Side-chain substitutions in an antibody Fv against a DUF1810 domain-containing protein

The target is a DUF1810 domain-containing protein: MDDPFDLERFVQAQAGAYDRALAELRAGEKRSHWMWFVFPQVAGLGSSTMAQRYAISGLSEARAYLAHPVLGPRLRACVDAILDIEGRSAHEVFGAPDDLKLRSSLTLFAQASDEPRFTAALARYFGGEEDPRTLARLRDA

The starting Fv, numbered sequentially along each chain, is: VH: QITLKESGPTLVKPTQTLTLTCTVSGFSLTRYNVHWIRQPPGKALEWLGVIEYDGAKHYNAAFMSRLTITKDNSKNQVVLTMNNMDPVDTATYYCARPGIRIGGFAYWGQGTLVTVSS VL: DIQMTQSPSSLSASVGDRVTITCKASQDIFIFLAWYQQKPGKAPKLLIYDASKRFTGVPDRFSGSGYGTDFTFTISSLQPEDIATYFCQQDMSDSFTFGQGTKLEIK

In silico complex, binder last:
């Protein structure tokens, strides 16, 4: 009902895409165009119209996203899916530049919660190194 | 009130360079992307390119060899330059701005017809 | 580039009729489709975005639906002022391709 961040934009974008995105991640290879709204990143990192539309404004929106009854479980399922992949790098799973968007997104949600899955995915794919551009944007918020 | 207005020559000879200016008001070029789109008479709209709020540029591959988009944030102007014009480039040229949370091109200039003929 | 195939190319209908126009994308564009109205000598006006959301000030007789590759635009009860050409447009990819348009006339 009350949606101060317009999280509904993610729900609508994901309506037919989520099942496909999850299946691709479980197969270990992203094959279609869903990165902006399945693994969103903080505002200011991308300048395209799509990047601006699906940008997360800050920690308050990221926390609301994780608490959302549809979006929260979907993000967790996607992160758990990439944690289950063996023997493949972020580049092999996502390609460029989506591998870097993954790092940015995981950094954002690791800052928005204490859940171990986000830091575990950063450790698995990025040596535990958070995205410094994301951290800088969140300090400005 | 958000406005965009195209200005420049209406007649260009083959091989000449077209320069069009989009003057914007009601929003900042440091916060919003501006696109150029054209429409040949009786034909579909064709997207030409964009200059993004941070200065990044992207062009339609069909035009990128002869197309340049620049801007001056302080003058509220976005400039399209298109080299080596041909009669097939006769079209109405528009500048347009998308919404941030709204899909599509929410705001359009009135357009300017550019005729390319000897 | 994502090709947008729009049909029909022209259509004639009476005031009060239900009008339907279709648009097909050559690849999956999810919900990222817009519909425009364009009158002669004027810039396009955005009517529908995200396949089904009406832009501000657009009357409820205009609607859109679809997901993936197949999209439909409907005018539930045609009015005389609806004489125009209607275009679909994908805004998922950086190519921003448009359909060829459907010219709508009143009988």
């Amino acid at each position: 009902m009350d949606d101060p961040f317009d999280l509904e934009r993610f729900v609508q974008a994901q309506a037919g895409a989520y099942d496909r995105a999850l299946a691709e991640l479980r197969a270990g290879e992203k094959r279609s165009h869903w990165m902006w709204f399945v693994f969103p990143q903080v505002a200011g990192l991308g300048s395209s119209t799509m990047a601006q539309r699906y940008a997360i404004s800050g920690l308050s929106e990221a926390r609301a996203y994780l608490a959302h009854p549809v979006l929260g479980p979907r993000l967790r399922a996607c992160v758990d899916a990439i944690l289950d992949i063996e023997g493949r790098s972020a580049h092999e799973v996502f390609g460029a530049p989506d591998d870097l968007k993954l790092r940015s997104s995981l950094t954002l949600f690791a800052q928005a919660s204490d859940e171990p899955r986000f830091t575990a995915a950063l450790a698995r794919y990025f040596g535990g190194e958070e995205d410094p551009r994301t951290l800088a944007r969140l300090r400005d918020a | 009130q958000i406005t965009l207005k195209e200005s420049g020559p209406t007649l260009v000879k083959p091989t000449q360079t077209l320069t069009l200016t989009c003057t914007v008001s009601g929003f900042s070029l440091t916060r919003y992307n501006v696109h150029w789109i054209r429409q040949p008479p009786g034909k579909a709209l064709e997207w030409l390119g964009v200059i993004e709020y941070d200065g990044a540029k992207h062009y339609n591959a069909a035009f990128m060899s002869r197309l340049t988009i620049t801007k001056d944030n302080s003058k509220n102007q976005v400039v399209l330059t298109m080299n080596n014009m041909d009669p097939v480039d006769t079209a109405t040229y528009y500048c347009a701005r998308p919404g941030i949370r709204i899909g599509g091109f929410a705001y359009w200039g009135q357009g300017t017809l550019v005729t390319v003929s000897s | 580039d994502i090709q947008m195939t729009q049909s029909p190319s022209s259509l004639s209908a009476s005031v009060g009729d239900r009008v339907t126009i279709t648009c097909k994308a050559s690849q999956d564009i999810f919900i990222f489709l817009a519909w425009y109205q364009q009158k002669p000598g004027k810039a396009p006006k955005l009517l529908i975005y995200d396949a089904s959301k009406r832009f501000t000030g657009v009357p409820d007789r205009f609607s859109g639906s679809g997901y993936g590759t197949d999209f439909t635009f409907t005018i539930s009860s045609l009015q005389p002022e609806d004489i125009a050409t209607y275009f679909c447009q994908q805004d998922m990819s950086d190519s921003f391709t448009f359909g060829q348009g459907t010219k709508l006339e009143i009988k």

Every effect described rests on a computed assessment of a predicted interface, so neither structures nor outcomes are measured.

1. Light-chain K53N ranks about level with the starting design, which remains the template, the best design so far and the basis for the next round. Lys53 in CDR-L2 forms a hydrogen bond with target Gln12, and the shorter, neutral asparagine does the same. The positive charge therefore seems unnecessary here.

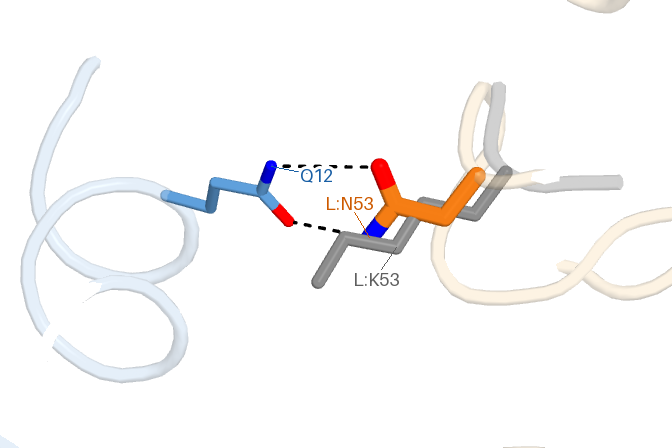
Light-chain K53N beside target Gln12, with the old side chain in gray, the new one in orange and the target in blue. Dashes in these pictures mark polar contacts in a single prediction; only those that persist from model to model count as bonds in the text.

2. Heavy-chain E52Q with light-chain I31Q and K53H leaves predicted affinity essentially unchanged, and the template stays. In CDR-H2, Gln52 preserves the glutamate's hydrogen bond and packing with target Ser47 and also bonds to its backbone. In the light chain, Gln31 only grazes target Gln12 and Ala13, against which Ile31 rests, His53 gives up the bond to Gln12, and Phe30 leaves target Phe37. Gains and losses may cancel, or each may matter little.

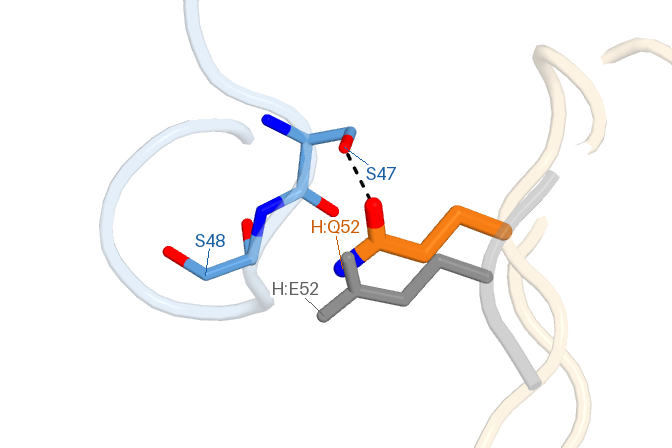
Heavy-chain E52Q with target Ser47 and Ser48.

3. Light-chain M92L scores above the template and is carried forward. Methionine and leucine at this CDR-L3 position both lie against target His33, while light-chain Phe30 loses its contact with target Phe37. The branched, less flexible leucine may fit the surface better, but the contacts do not explain the gain.

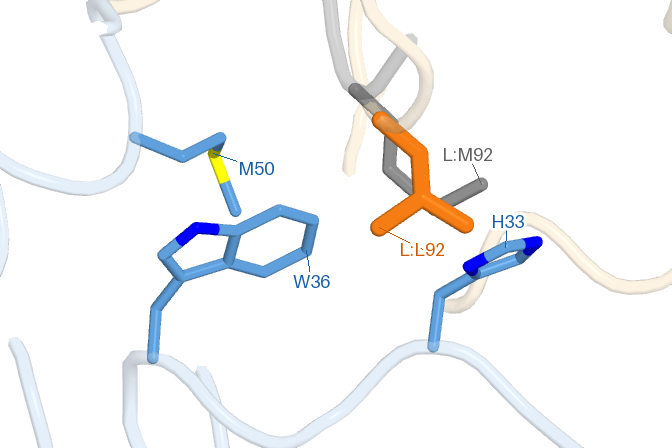
Light-chain M92L with target His33, Trp36 and Met50.

4. With heavy-chain R101Y and light-chain F30I and K53N, computed binding goes down sharply, and the set is discarded. In the template, heavy-chain Arg101 bonds to the backbone of target Phe5 and lies along Arg9, light-chain Phe30 covers target Ala17 and His33, and light-chain Lys53 bonds to target Gln12. The variant cannot be placed reliably on the target, so its contacts are unknown. Since K53N alone is tolerated in round 1, suspicion falls on the other substitutions, which this round cannot separate.

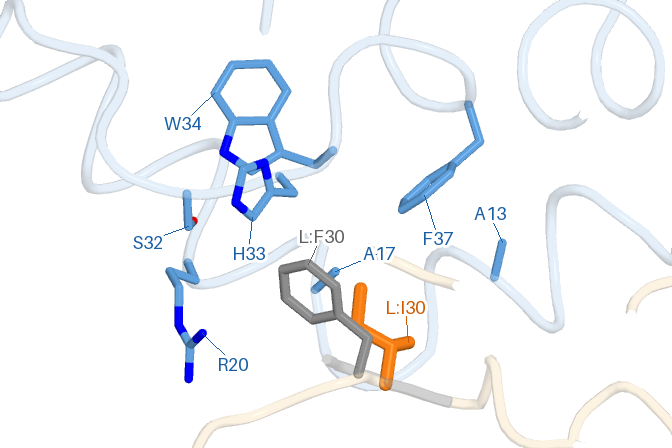
Light-chain F30I among target residues including Ala17, His33 and Phe37.

5. Heavy-chain E52Y is predicted to be harmless but no improvement, and is not retained. Tyrosine exchanges the glutamate's hydrogen bond to target Ser47 for packing across both Ser47 and Ser48, while light-chain Ile31 loses contact with target Ala13. The ring's broader surface may compensate for the missing bond.

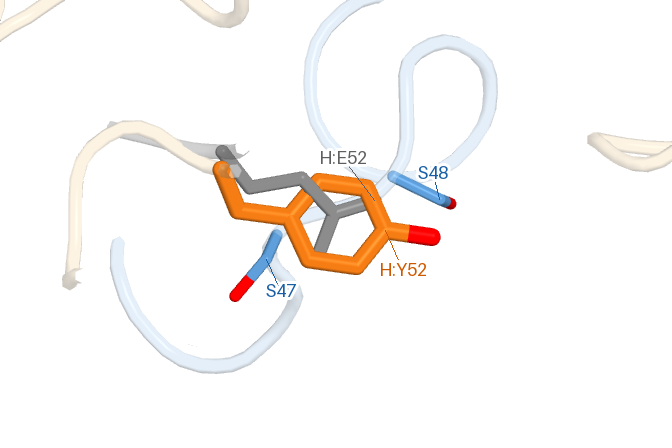
Heavy-chain E52Y beside target Ser47 and Ser48.

6. Heavy-chain G103S ranks lower than the template, so glycine stays. Either residue at this CDR-H3 position makes only marginal contact with target Arg53. Elsewhere, heavy-chain Ile100 comes away from target Gln52, and heavy-chain Asp54 gains a hydrogen bond to target Ser47. Glycine may permit a loop shape that even a small side chain disturbs.

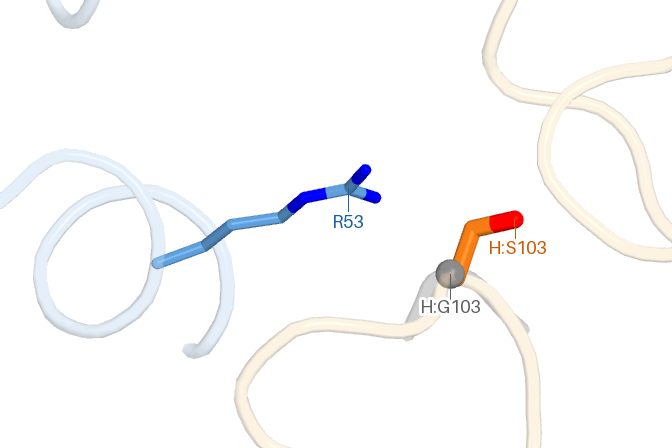
Heavy-chain G103S with target Arg53.

7. Light-chain D50Y scores far below the template and is rejected. Asp50 in CDR-L2 forms a salt bridge with target Arg53, whereas tyrosine merely brushes Arg53 and Tyr54. Heavy-chain Arg101 also loses its bond to the target Phe5 backbone. New contacts, including a salt bridge from light-chain Asp91 to target Arg53, do not make up the difference, suggesting that a compact acid is favored specifically at light-chain position 50.

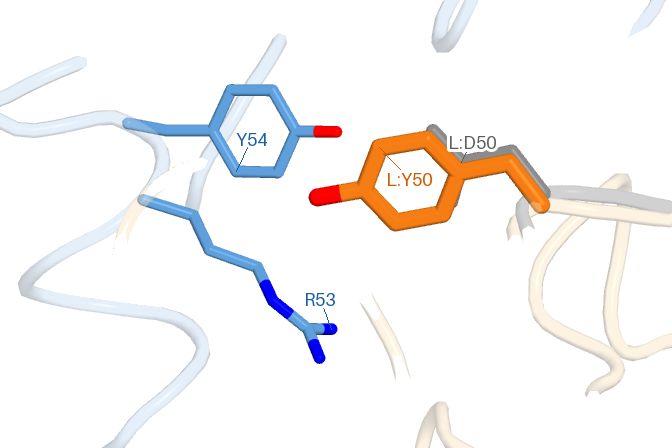
Light-chain D50Y with target Arg53 and Tyr54.

8. For light-chain I31D, predicted affinity is much lower, and the template is unchanged. Ile31 in CDR-L1 rests on target Ala13, but the aspartate variant yields no dependable model of the complex. A plausible cause is the cost of stripping water from a carboxylate beside a nonpolar methyl group. The neutral glutamine tolerated in round 2 would pay less of that cost.

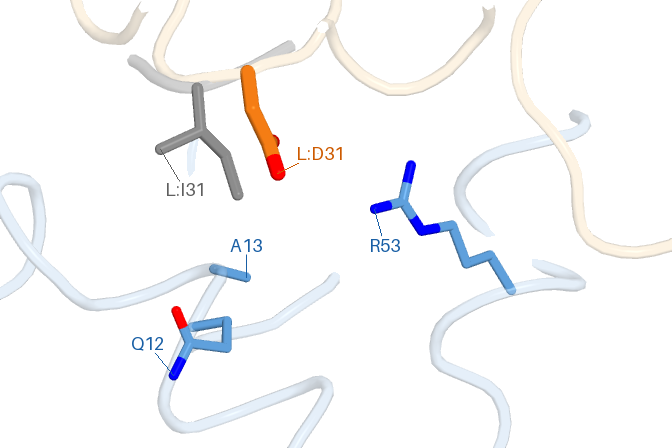
Light-chain I31D with target Gln12, Ala13 and Arg53.

9. Light-chain F30Q is predicted to be helpful and enters the template. Aromatic packing against target Ala17 and His33 gives way to a hydrogen bond from this CDR-L1 glutamine to the His33 backbone. Heavy-chain Arg101 gains a bond to the target Ala55 backbone and a salt bridge with Glu61, and light-chain Leu92 reaches target Trp36, although light-chain Tyr67 loses its bond to the target Ala17 backbone. Replacing the ring with a flexible amide may let the whole Fv settle more favorably.

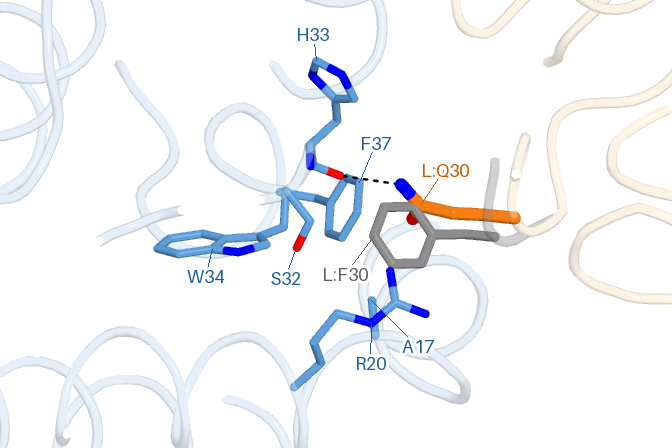
Light-chain F30Q among target residues including Ala17, His33 and Phe37.

10. Heavy-chain R101Y, now alone, ranks far lower and is dropped. Arg101 in CDR-H3 bonds to the backbones of target Phe5 and Ala55 and pairs with Glu61, while tyrosine keeps only the packing against Arg9. Those polar contacts appear to outweigh any repulsion between the neighboring arginines. This substitution may also contribute to the decline in round 4.

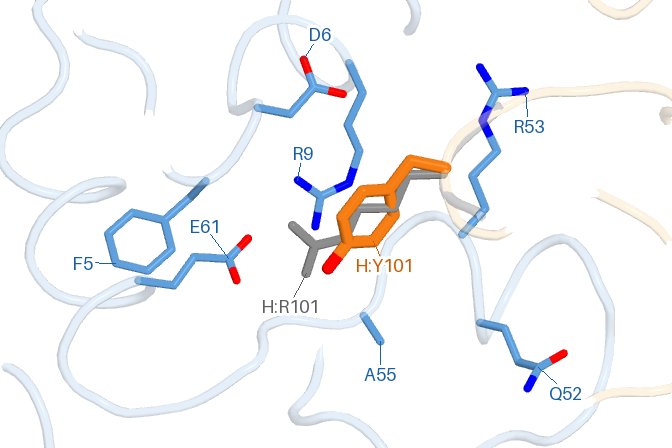
Heavy-chain R101Y with target residues including Phe5, Arg9, Ala55 and Glu61.

11. Heavy-chain R101Q is predicted to be very harmful, so arginine remains. Glutamine still lies against target Arg9 but reproduces neither the backbone bonds nor the salt bridge to Glu61. Together with round 10, this suggests that hydrogen-bonding ability alone is insufficient and that the site favors arginine's reach and charged guanidinium group.

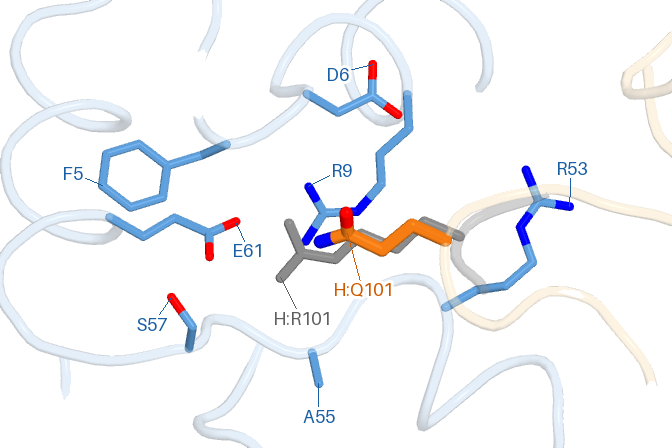
Heavy-chain R101Q near target residues including Phe5, Arg9, Ala55 and Glu61.

12. Heavy-chain N33R combined with light-chain D28I and L92S scores far below the template, and none is kept. Beforehand, Asn33 in CDR-H1 bonds to the target Ser47 backbone, Asp28 in CDR-L1 forms a salt bridge with target Arg20, and Leu92 in CDR-L3 sits against target His33 and Trp36. The variant's placement is too uncertain to assign contacts. Crowding by arginine, a lost charge pair and reduced nonpolar surface are all plausible causes, but none is isolated.

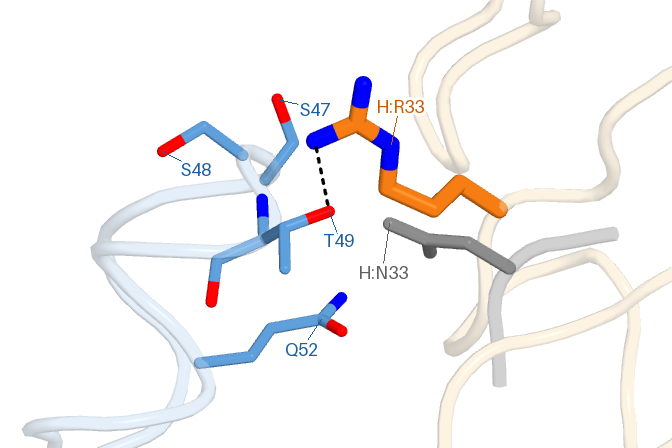
Heavy-chain N33R with target Ser47, Ser48, Thr49 and Gln52.

13. After heavy-chain Y53S, computed binding holds roughly steady, and the template keeps its tyrosine. Tyr53 in CDR-H2 bonds to the target Gly46 backbone and lies over Ser47 and Gln52, whereas serine forms a hydrogen bond with Gln52. The ring appears dispensable, at least when another polar contact replaces it.

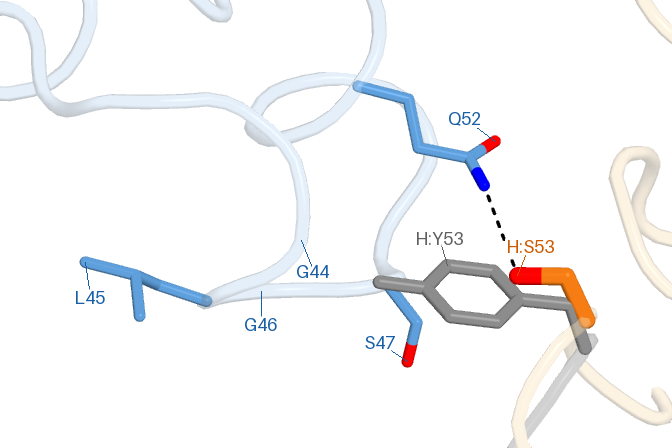
Heavy-chain Y53S with target residues including Gly46, Ser47 and Gln52.

14. Light-chain F32V gives a much lower predicted affinity and is set aside. Phe32 in CDR-L1 nestles against a hydrophobic patch formed by target Phe37, Met50 and Tyr54. With valine, no trustworthy arrangement of the complex emerges. Although also nonpolar, valine is probably too short to cover the surface that the aromatic ring spans.

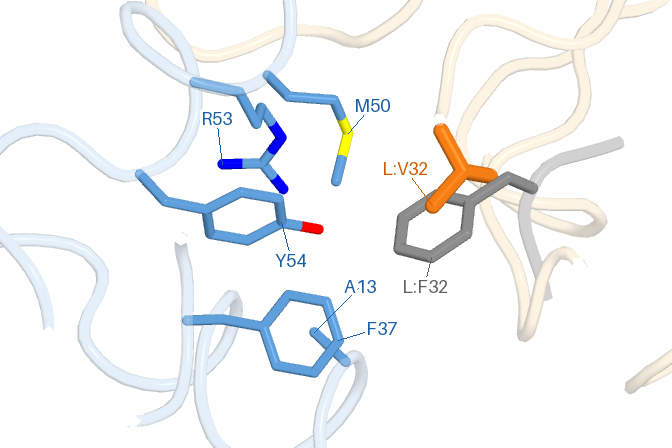
Light-chain F32V with target residues including Phe37, Met50 and Tyr54.

15. Light-chain Q30S ranks far lower, leaving glutamine in place. Serine loses the bond to the target His33 backbone and only skims Ala13. Heavy-chain Arg101 parts from target Ala55 and Glu61, while light-chain Tyr67 regains its bond to target Ala17. This reverses much of round 9, implying that the benefit there depends on glutamine's length and bonding as well as any relief from removing the ring.

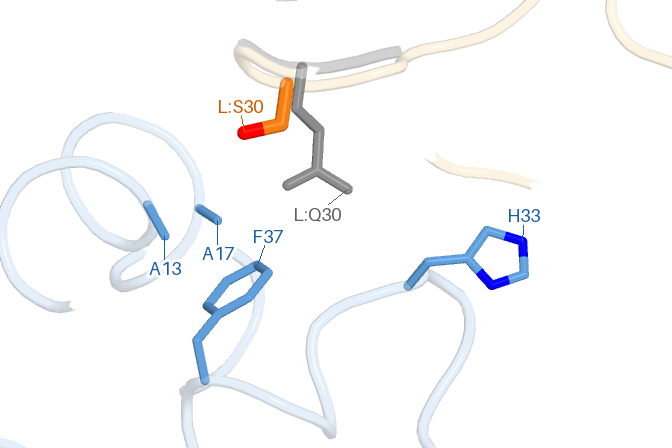
Light-chain Q30S with target Ala13, Ala17, His33 and Phe37.

16. With heavy-chain R31S and E52Y and light-chain S95A, computed binding goes up, and the variant becomes the template. Ser31 in CDR-H1 bonds to target Gln52 through its own backbone, as the arginine does. Heavy-chain Tyr52 again trades a hydrogen bond to target Ser47 for packing across Ser47 and Ser48. Neither serine nor alanine at position 95 in CDR-L3 touches the target consistently. E52Y alone is neutral on an earlier template, so the gain belongs to the set, and the contacts leave its source unclear.

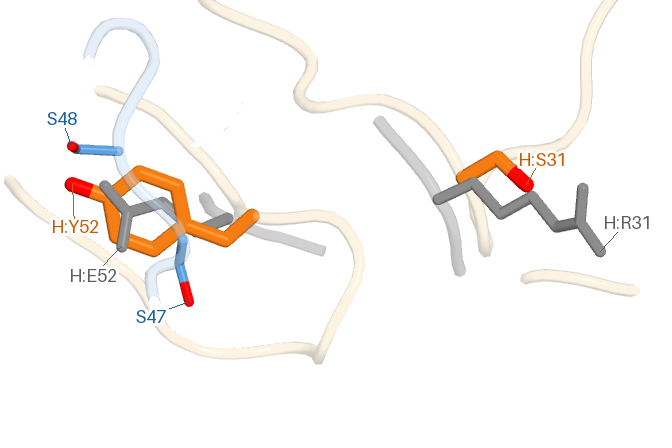
Heavy-chain E52Y and R31S with target Ser47 and Ser48.

The best design overall comes from round 16 and ranks far higher than the start. It carries heavy-chain R31S and E52Y and light-chain F30Q, M92L and S95A, and its interface is predicted with confidence.

Its sequence is: VH: QITLKESGPTLVKPTQTLTLTCTVSGFSLTSYNVHWIRQPPGKALEWLGVIYYDGAKHYNAAFMSRLTITKDNSKNQVVLTMNNMDPVDTATYYCARPGIRIGGFAYWGQGTLVTVSS VL: DIQMTQSPSSLSASVGDRVTITCKASQDIQIFLAWYQQKPGKAPKLLIYDASKRFTGVPDRFSGSGYGTDFTFTISSLQPEDIATYFCQQDLSDAFTFGQGTKLEIK

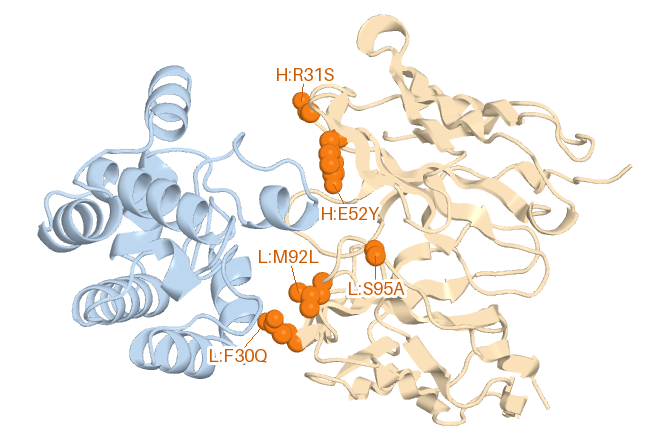
The whole final complex, with the target in pale blue, the binder in pale orange and side chains that differ from the start as orange spheres.

Against this target, the predictions most clearly favor arginine at heavy-chain 101, reaching target Glu61 and the Phe5 and Ala55 backbones, and aspartate at light-chain 50, paired with target Arg53. They likewise favor an aromatic ring at light-chain 32 over target Phe37, Met50 and Tyr54, and glutamine at light-chain 30, long enough to bond to the target His33 backbone. Leucine is preferred to methionine at light-chain 92, and glycine to serine at heavy-chain 103. Heavy-chain Asn33 and light-chain Asp28 seem worth preserving, and the substitutions of round 16 worth adopting together, though the evidence in both cases comes from combined changes.

Heavy-chain 52 and 53 and light-chain 53 accept varied side chains with little predicted effect. The changes to avoid are those that remove the charge pairs at heavy-chain 101 or light-chain 50, put short side chains at light-chain 30 or 32, or place an acid at light-chain 31 beside target Ala13.